The target is a HIT domain-containing protein from Bacillota.

Target sequence: MKCIFCSCIETSQILAETDHFILVYDINPIQKGHLLIISKQHYENIREVPKQVLVELILLEQQVTEIIETNFDVLGVTVMQNNGRVMDEGTHFHVHIIPRYTDDCFWANQKVKQHELLQEQLSHYLKEQLHPGFQ

Starting minibinder sequence: GYEGLSKKEKKKESRKILRAFKKEAKAILKDKKKTAEEKDDDLQEAGRDAQTELREVGSDTKAAFEQWRIRRKANKEVEKAFKREAKQ

Modelled complex:
Amino acid sequence: MKCIFCSCIETSQILAETDHFILVYDINPIQKGHLLIISKQHYENIREVPKQVLVELILLEQQVTEIIETNFDVLGVTVMQNNGRVMDEGTHFHVHIIPRYTDDCFWANQKVKQHELLQEQLSHYLKEQLHPGFQ
Amino acid sequence: GYEGLSKKEKKKESRKILRAFKKEAKAILKDKKKTAEEKDDDLQEAGRDAQTELREVGSDTKAAFEQWRIRRKANKEVEKAFKREAKQ
């Protein structure tokens, strides 16, 4: 079964295009102006994305954020991405850009069931495994 | 909830959810008392509700494609409604 992002994005949906990304509106937005930056290549995790493509992504996020914040009366912009099996079925690597407002209840509406994660163990693995030149 | 459903049961539940969403989208679009903006707002809410239910079921890629088709078609109808209002 094919990916929606690989096979179903129509040219009329594309707001902007870079070498490795397209910009579209989310078809199921959480807020007016909810955008997606979608990788042209089918990546399933940020871990698969080459460094130069990651730089392109961050610069695109920066520009879109500036455009929204300078031209609209928003509180700010939330940028988020899912990696792994939490990414919606039928999609591939993409980044959400969501305009934010004081009264939007974005965080208040999240009902997150708490799961166990041993934070001391996570801290240990981060200290051990991050690349030495990484600060 | 939906935990423990077989693959066949997930497909059946997904089709039920999508059928209901398609019916709701059609009703929203046909409501002559609503402006294009009101239709767009209602479709956003209906689409989000359907997406949430499909996630809870653990629906497959085929259901994701069908959800996309329903929403894309509805969006085109709303665009037509906005254009008609802009000409008035």
């Amino acid at each position: 079964m094919k990916c929606i992002f690989c096979s179903c994005i129509e040219t009329s949906q594309i707001l902007a295009e870079t070498d490795h990304f397209i910009l579209v509106y989310d078809i199921n937005p959480i807020q007016k102006g909810h955008l997606l930056i979608i990788s042209k290549q089918h990546y399933e995790n940020i871990r698969e994305v080459p460094k130069q493509v990651l730089v392109e992504l961050i610069l695109l996020e920066q520009q879109v954020t500036e455009i929204i914040e300078t031209n609209f009366d928003v509180l700010g912009v939330t940028v988020m991405q899912n990696n792994g099996r939490v990414m919606d079925e039928g999609t591939h690597f993409h980044v959400h850009i969501i305009p934010r407002y004081t009264d939007d209840c974005f965080w208040a509406n999240q009902k997150v069931k708490q799961h166990e994660l041993l934070q001391e163990q996570l801290s240990h693995y981060l200290k051990e495994q991050l690349h030495p030149g990484f600060q | 909830g939906y935990e423990g459903l077989s693959k066949k049961e997930k497909k059946k539940e997904s089709r039920k959810i999508l059928r209901a969403f398609k019916k709701e989208a059609k009703a929203i679009l046909k409501d002559k008392k609503k402006t294009a903006e009101e239709k767009d707002d209602d479709l956003q809410e209906a689409g989000r509700d359907a997406q949430t239910e499909l996630r809870e079921v653990g629906s497959d890629t085929k259901a994701a494609f069908e959800q996309w088709r329903i929403r894309r078609k509805a969006n085109k109808e709303v665009e037509k409604a906005f254009k008609r209002e802009a000409k008035q």

All structures and binding effects here are model predictions, and experiments might show otherwise.

Problem 1. Binder Phe65, in helix 3, packs against target Lys2, Cys3, Ile4 and Cys8. If p.Phe65Tyr were the only difference from the starting design, our reference, would predicted binding stay the same?

Solution. No, it would decrease. No reliable pose emerges, so the cost of the added hydroxyl goes unexplained. The reference stands.

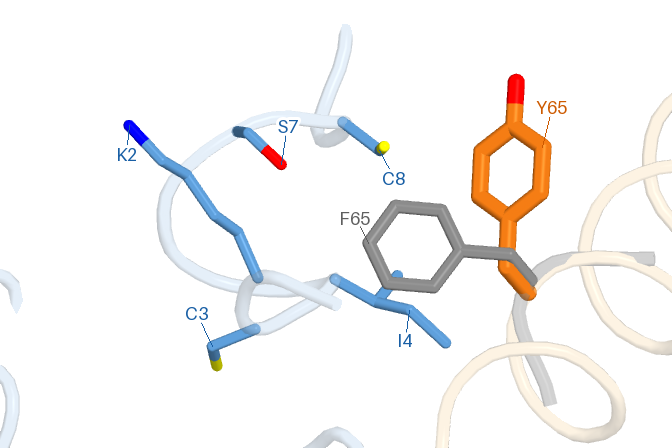
Binder p.Phe65Tyr beside target Lys2, Cys3, Ile4, Ser7 and Cys8, with old side chains gray, new ones orange and target residues blue. Only one of the repeated predictions is pictured each time, with dashes for its possible hydrogen bonds; the description keeps to bonds found in a majority of the models.

Problem 2. Binder loop residue Ser59 only grazes target Glu89. Classify the predicted effect of p.Ser59Tyr on binding as increased, decreased or unchanged.

Solution. Increased. Tyr59 packs against target Glu89, as binder Ala64 now does too. The ring probably covers surface that serine is too short to reach. This design becomes the reference.

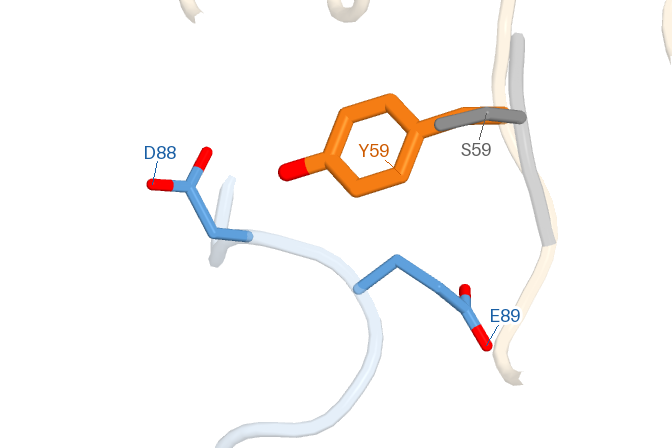
Binder p.Ser59Tyr beside target Asp88 and Glu89.

Problem 3. Binder loop residue Asp60 brushes target Glu89. Arg72, in helix 3, forms a salt bridge with target Glu10, hydrogen-bonds to Ser12 and packs against Gln13. How does p.Asp60Glu with p.Arg72Gln look for binding?

Solution. Very poor: predicted binding falls sharply, with no dependable pose. Glutamine cannot keep the salt bridge, which may matter, but either replacement could be responsible.

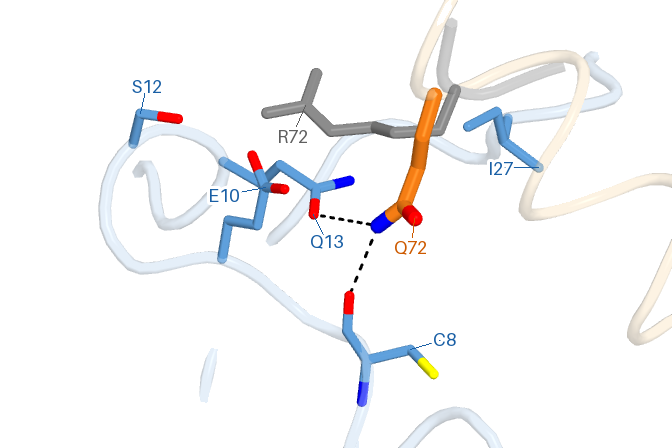
Binder p.Arg72Gln beside target Cys8, Glu10, Ser12, Gln13 and Ile27.

Problem 4. Binder Gln44, in helix 2, rests on target Pro29. In helix 3, Thr61 touches target Lys2 and hydrogen-bonds to Glu89, while Phe65 covers target Met1 through Ile4 and Cys8. Could you please check whether p.Gln44Met, p.Thr61Leu and p.Phe65Tyr together make a better binder?

Solution. Yes, it is predicted to be better. Met44 spans target Pro29, Gln31 and Lys32, and Leu61 packs against Glu89. Tyr65 keeps target Ile4 and Cys8 and hydrogen-bonds to Ser7 and the Lys2 backbone. Tyrosine alone fared worse in step 1, so its value may depend on its neighbors, or the other replacements may outweigh it. All three enter the reference.

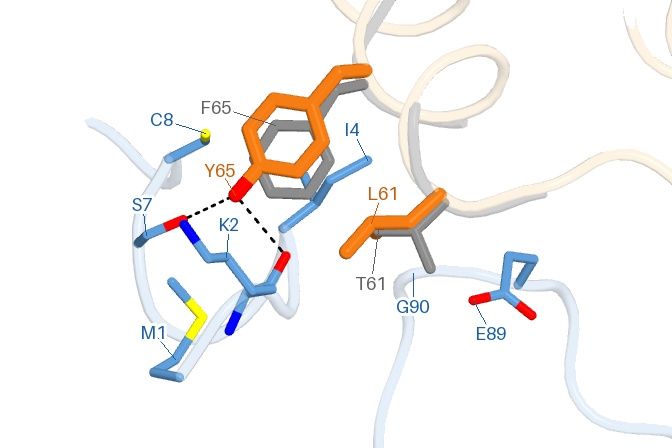
Binder p.Phe65Tyr and p.Thr61Leu beside target Met1, Lys2, Ile4, Ser7, Cys8, Glu89 and Gly90.

Problem 5. Binder Asp41, in helix 2, pairs with target Lys32. In helix 3, Ala64 touches target Glu89, and Trp68 lies on Ile4, Cys8 and Ile27. With p.Asp41Glu, p.Ala64Ser and p.Trp68Phe, would predicted binding stay the same?

Solution. No, it would drop steeply. Glu41 keeps the salt bridge, Ser64 hydrogen-bonds to the target's Glu89 backbone, and Phe68 keeps tryptophan's partners, though binder Met44 loses target Lys32. These contacts hardly explain so large a fall; perhaps the smaller ring fills the hydrophobic patch less well.

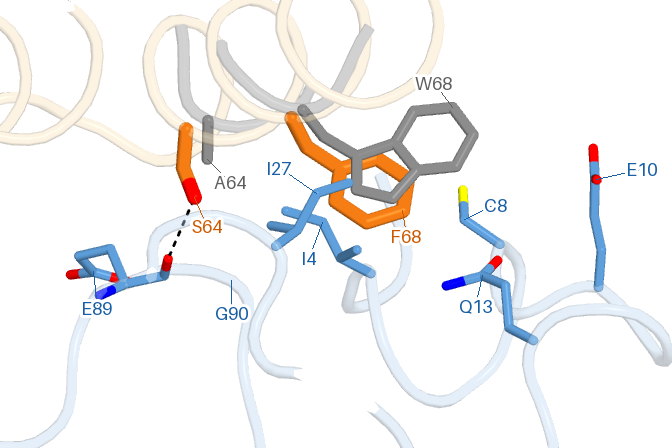
Binder p.Trp68Phe and p.Ala64Ser beside target Ile4, Cys8, Glu10, Gln13, Ile27, Glu89 and Gly90.

Problem 6. Binder Arg48, in helix 2, leans on target Ile30, and Trp68 on target Ile4, Cys8 and Ile27. Classify the predicted effect of p.Arg48Phe with p.Trp68Phe.

Solution. Decreased. Both phenylalanines keep the old partners, while binder Arg72 rearranges among target Cys8, Glu10 and Gln13. Phe68 again accompanies a loss, suggesting that ring size matters, though it is not tested alone.

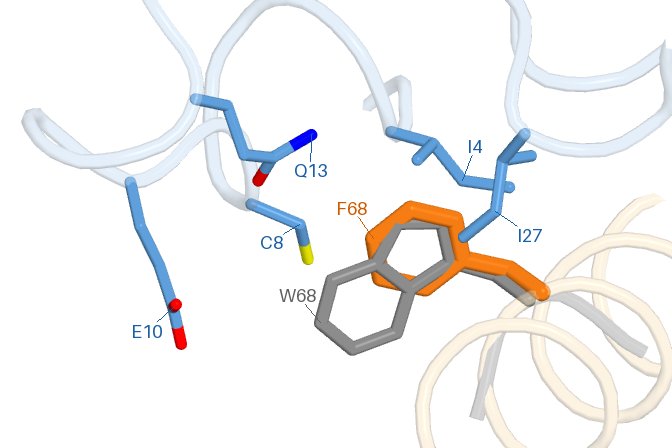
Binder p.Trp68Phe beside target Ile4, Cys8, Glu10, Gln13 and Ile27.

Problem 7. Binder Arg48 touches target Ile30, Ala64 touches target Glu89, and Trp68 covers the target's Ile4 patch. How do p.Arg48Phe, p.Ala64Ser and p.Trp68Phe look together?

Solution. Very poor: predicted binding deteriorates greatly, and the pose is uncertain. Only Ser64 separates this from the milder loss in step 6, so a polar group there seems costly, at least in this combination.

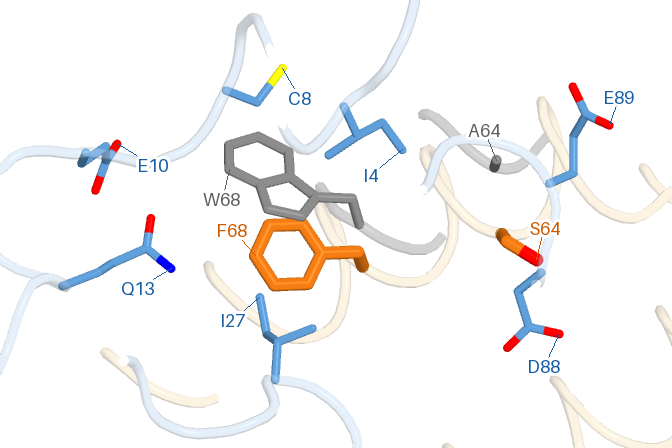
Binder p.Trp68Phe and p.Ala64Ser, laid onto the reference's pose, beside target Ile4, Cys8, Glu10, Gln13, Ile27, Asp88 and Glu89.

Problem 8. Binder Gln51, in helix 2, hydrogen-bonds to target Asp88, while Gln67, in helix 3, has no lasting target contact. Would you check whether p.Gln51Lys with p.Gln67Phe beats the reference?

Solution. Yes, it is the better binder in the prediction. Lys51 only skims target Asn28 and Asp88, but Phe67 packs against Asn28, which also gains a hydrogen bond from the binder's Gly47 backbone. A snugger fit around that asparagine is a plausible reason, though the credit cannot be divided. Both replacements join the reference.

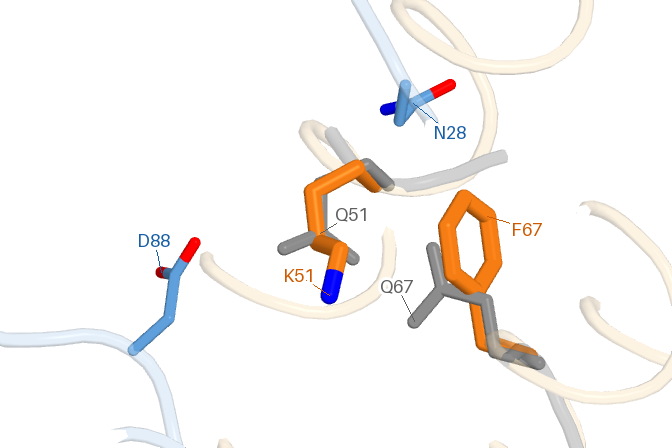
Binder p.Gln51Lys and p.Gln67Phe beside target Asn28 and Asp88.

Problem 9. Binder Met44 lies along target Pro29, Gln31 and Lys32. If p.Met44Trp were the only change, would predicted binding stay the same?

Solution. No, it would decrease greatly. Trp44 hydrogen-bonds to the target's Pro29 backbone and packs against Pro29 and Ile30, but leaves Gln31 and Lys32. A rigid ring apparently cannot follow this loop as flexible methionine does.

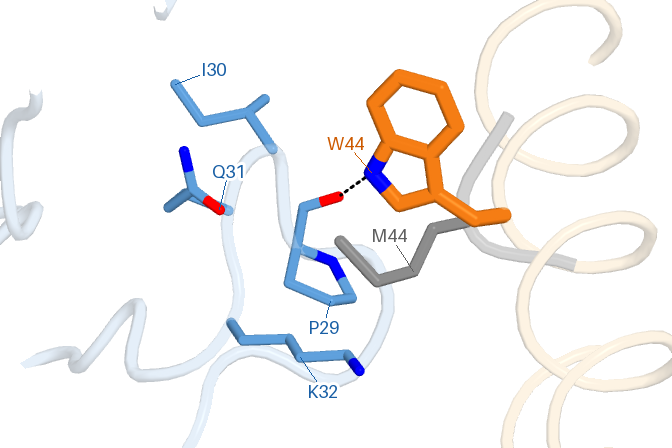
Binder p.Met44Trp beside target Pro29, Ile30, Gln31 and Lys32.

Problem 10. Binder Lys51 skims target Asn28 and Asp88. In helix 3, Arg71 packs against and hydrogen-bonds to target Asn28 and Ile27, the latter through its backbone, and Arg72 pairs with Glu10. Classify the predicted effect of p.Lys51Arg, p.Arg71Leu and p.Arg72Leu.

Solution. Greatly decreased. Arg51 gains a salt bridge to target Asp88, but Leu71 keeps only the packing, Leu72 makes only glancing contact, and the binder's Gly47 bond disappears. The lost polar contacts probably outweigh the new one.

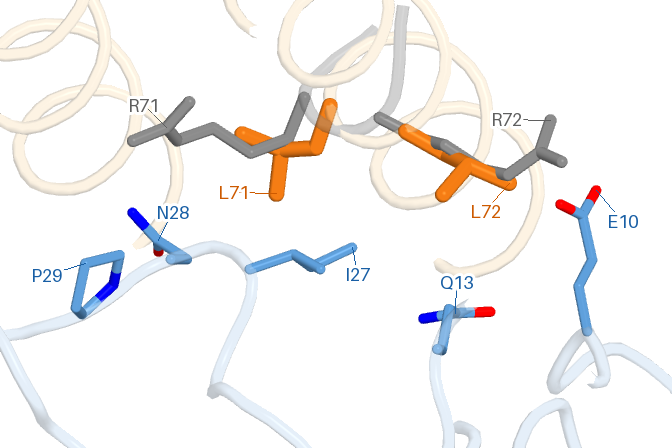
Binder p.Arg71Leu and p.Arg72Leu beside target Glu10, Gln13, Ile27, Asn28 and Pro29.

Problem 11. Binder Arg55, in helix 2, pairs with target Asp88, while Ala64 and Phe67 touch target Glu89 and Asn28, respectively. How do p.Arg55Gly, p.Ala64Leu and p.Phe67Tyr look?

Solution. Very poor: predicted binding plunges, with no trustworthy pose. Glycine removes a salt bridge and may loosen the helix, and leucine may crowd alanine's space, but the causes cannot be separated.

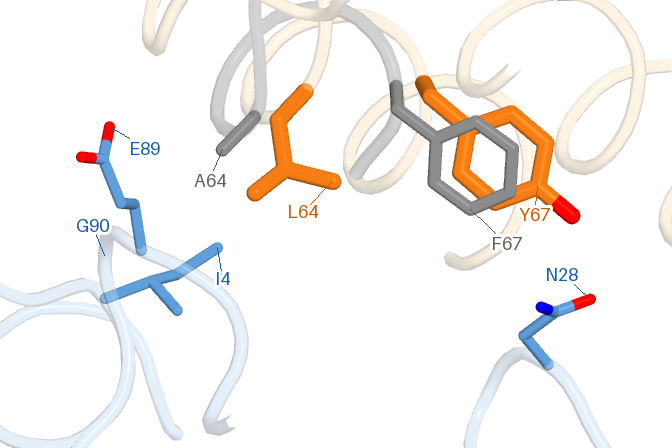
Binder p.Ala64Leu and p.Phe67Tyr beside target Ile4, Asn28, Glu89 and Gly90.

Problem 12. Binder Leu61 packs against target Met1 and Glu89. Could you check whether the p.Leu61Phe version is a better binder?

Solution. No, they are predicted to be on par. Phe61 reaches target Lys2, Cys3, Ile4, Glu89 and Gly90, but binder Tyr65 loses target Met1, Ile4 and its bond to the Lys2 backbone. The neighbors seem to compete for one surface. Leu61 stays.

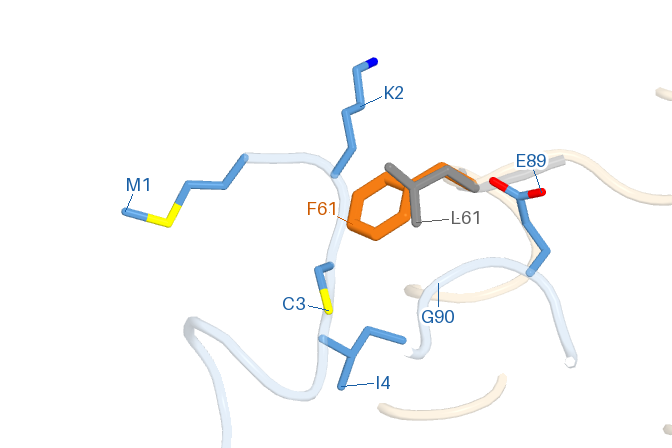
Binder p.Leu61Phe beside target Met1, Lys2, Cys3, Ile4, Glu89 and Gly90.

Problem 13. Binder Glu37, in helix 2, pairs with target Lys32. Tyr59 hydrogen-bonds to target Asp88 and covers Glu89, and Arg71 holds target Ile27 and Asn28. With p.Glu37Leu, p.Tyr59Glu and p.Arg71Gln, would predicted binding stay the same?

Solution. No, it would fall sharply. Leu37 and Glu59 scarcely meet the target, and Gln71 retains only packing on Ile27. Each gives up polar contacts, and Glu59 may also be repelled by the target's acidic loop.

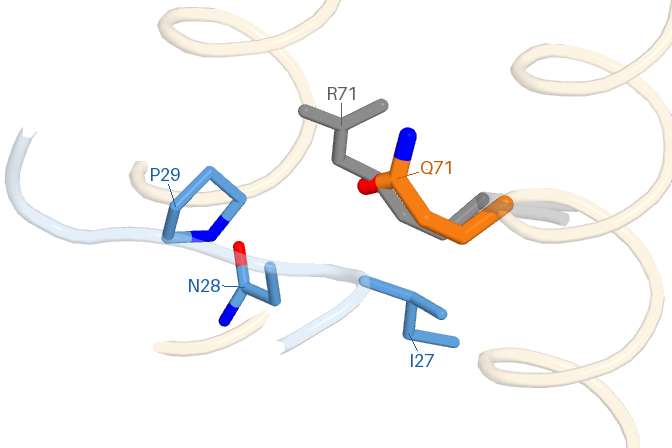
Binder p.Arg71Gln beside target Ile27, Asn28 and Pro29.

Problem 14. Binder Asp60, in the loop, just brushes target Glu89. Classify the predicted effect of p.Asp60Tyr.

Solution. Greatly decreased. Tyr60 packs against and hydrogen-bonds to target Asp88, but binder Tyr59 and Ala64 lose target Glu89, and Gly47 loses target Asn28. The new ring seems to gain its contact by shifting the binder out of a better fit.

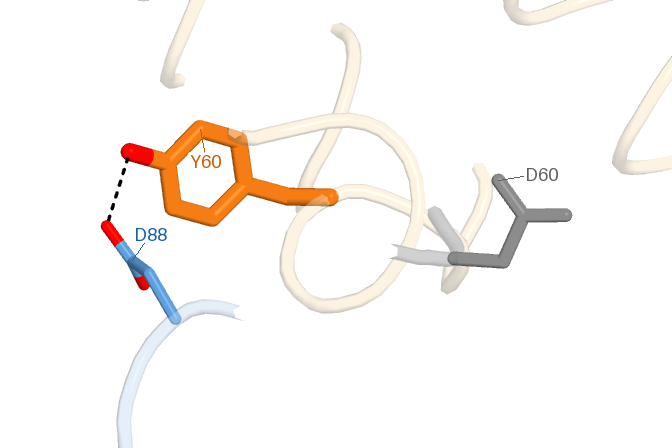
Binder p.Asp60Tyr beside target Asp88, with the old binder laid onto the new pose.

Problem 15. Binder Arg72 forms a salt bridge with target Glu10. How does p.Arg72Lys look?

Solution. Unremarkable, with predicted binding about unchanged. Lys72 keeps the bridge and hydrogen-bonds to target Gln13, suggesting that either positive side chain serves. Arg72 stays.

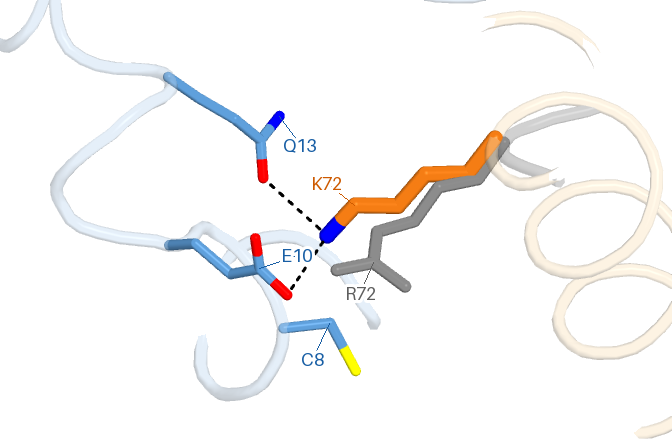
Binder p.Arg72Lys beside target Cys8, Glu10 and Gln13.

Problem 16. Binder Arg48 rests on target Ile30, Arg71 holds target Ile27 and Asn28, and Arg72 pairs with target Glu10. Please check: do p.Arg48Asn, p.Arg71Ala and p.Arg72His make a better binder?

Solution. No, it is predicted to be poorer. Asn48 hydrogen-bonds to target Asn28 and the Pro29 backbone, and binder Lys51 pairs with target Asp88. However, Ala71 merely touches target Ile27, and His72 trades the Glu10 salt bridge for a hydrogen bond. The gains probably compensate only in part.

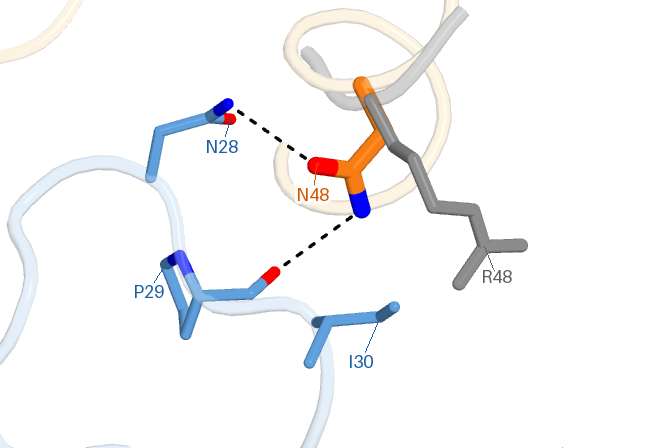
Binder p.Arg48Asn beside target Asn28, Pro29 and Ile30.

Problem 17. Binder Glu37 pairs with target Lys32, while Asp60 brushes and Ala64 packs against target Glu89. With p.Glu37Val, p.Asp60Asn and p.Ala64Leu, would predicted binding stay the same?

Solution. No, it would decrease greatly. Val37 loses the salt bridge, Asn60 makes no stable contact, and Leu64 meets target Ile4 and Gly90 instead. Binder Tyr59 and Leu61 lose target Glu89, and Trp68 loses target Cys8, perhaps because the bulkier leucine wedges the surfaces apart.

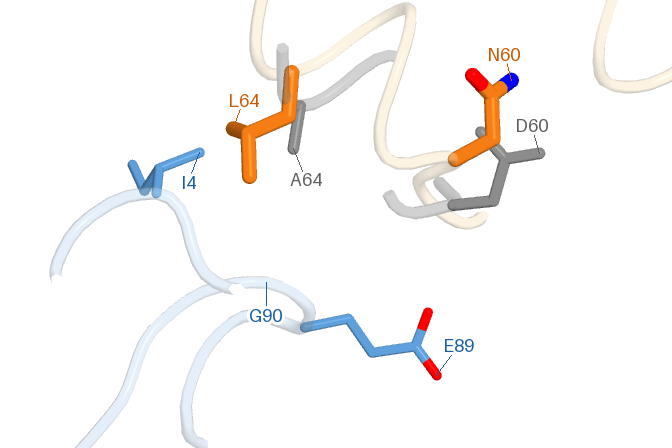
Binder p.Ala64Leu and p.Asp60Asn beside target Ile4, Glu89 and Gly90.

Problem 18. Binder Met44 follows the target's Pro29 loop, while Tyr65 and Trp68 cover target Ile4 and Cys8. Classify the predicted effect of p.Met44Phe, p.Tyr65Arg and p.Trp68Arg.

Solution. Greatly decreased, with no convincing pose. Charged side chains probably suit the hydrophobic patch badly, and Phe44 may share tryptophan's difficulty in step 9.

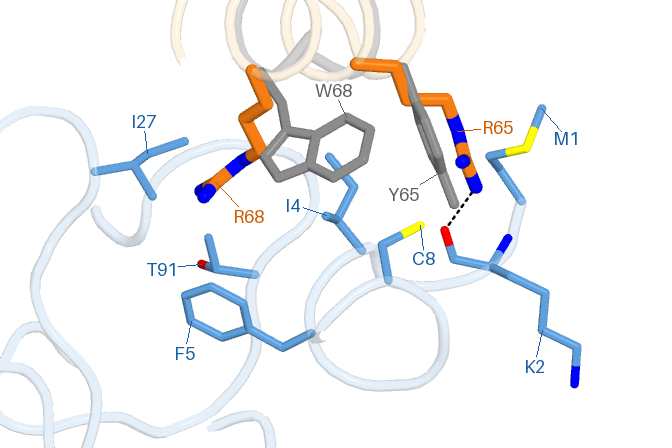
Binder p.Tyr65Arg and p.Trp68Arg beside target Met1, Lys2, Ile4, Phe5, Cys8, Ile27 and Thr91.

Problem 19. Binder Met44 spans target Pro29, Gln31 and Lys32, and Lys51 skims target Asn28 and Asp88. How does p.Met44Leu with p.Lys51Arg look?

Solution. Poor: predicted binding deteriorates. Arg51 forms a salt bridge with target Asp88, but Leu44 reaches only Pro29. Methionine's reach may be what is missing, although Arg51 could contribute to the loss.

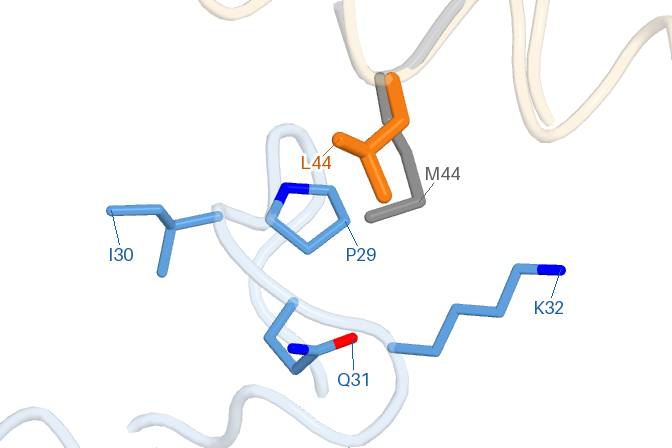
Binder p.Met44Leu beside target Pro29, Ile30, Gln31 and Lys32.

The best design is the reference from step 8, carrying p.Gln44Met, p.Gln51Lys, p.Ser59Tyr, p.Thr61Leu, p.Phe65Tyr and p.Gln67Phe. It is predicted to bind far better than the starting design, with a confidently modelled interface.

Final sequence: GYEGLSKKEKKKESRKILRAFKKEAKAILKDKKKTAEEKDDDLMEAGRDAKTELREVGYDLKAAYEFWRIRRKANKEVEKAFKREAKQ

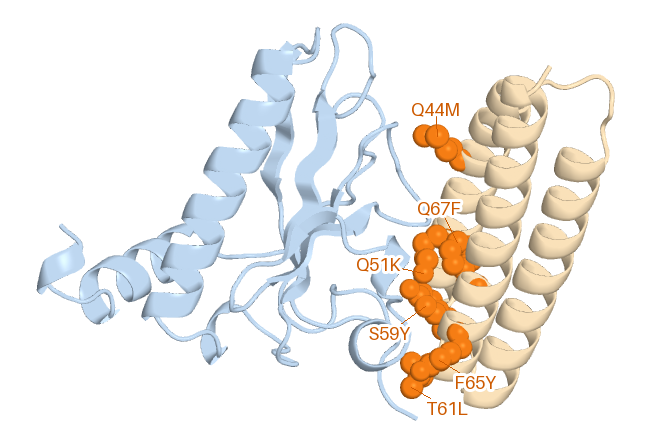
The whole final complex, with the target pale blue, the binder pale orange and side chains that differ from the start as orange spheres.

The predictions favor a binder that covers target Ile4, Cys8 and Ile27 with large aromatics, here Tyr65 and Trp68. Around target Glu89 they favor tyrosine at binder position 59, leucine or phenylalanine at 61, and a small alanine at 64. Along the target loop from Ile27 to Lys32, they favor flexible Met44, packing from Phe67 and hydrogen bonds from Arg71. Complementary charges complete the interface: binder Glu37 and Asp41 face target Lys32, Arg55 faces target Asp88, and arginine or lysine at 72 faces target Glu10.

The predictions argue against bulky rings at binder positions 44 and 60. Less firmly, since the replacements came in groups, they argue against enlarging Ala64, shrinking Trp68, putting charge on the hydrophobic patch or removing those salt bridges. A new contact tends not to help when it displaces existing ones.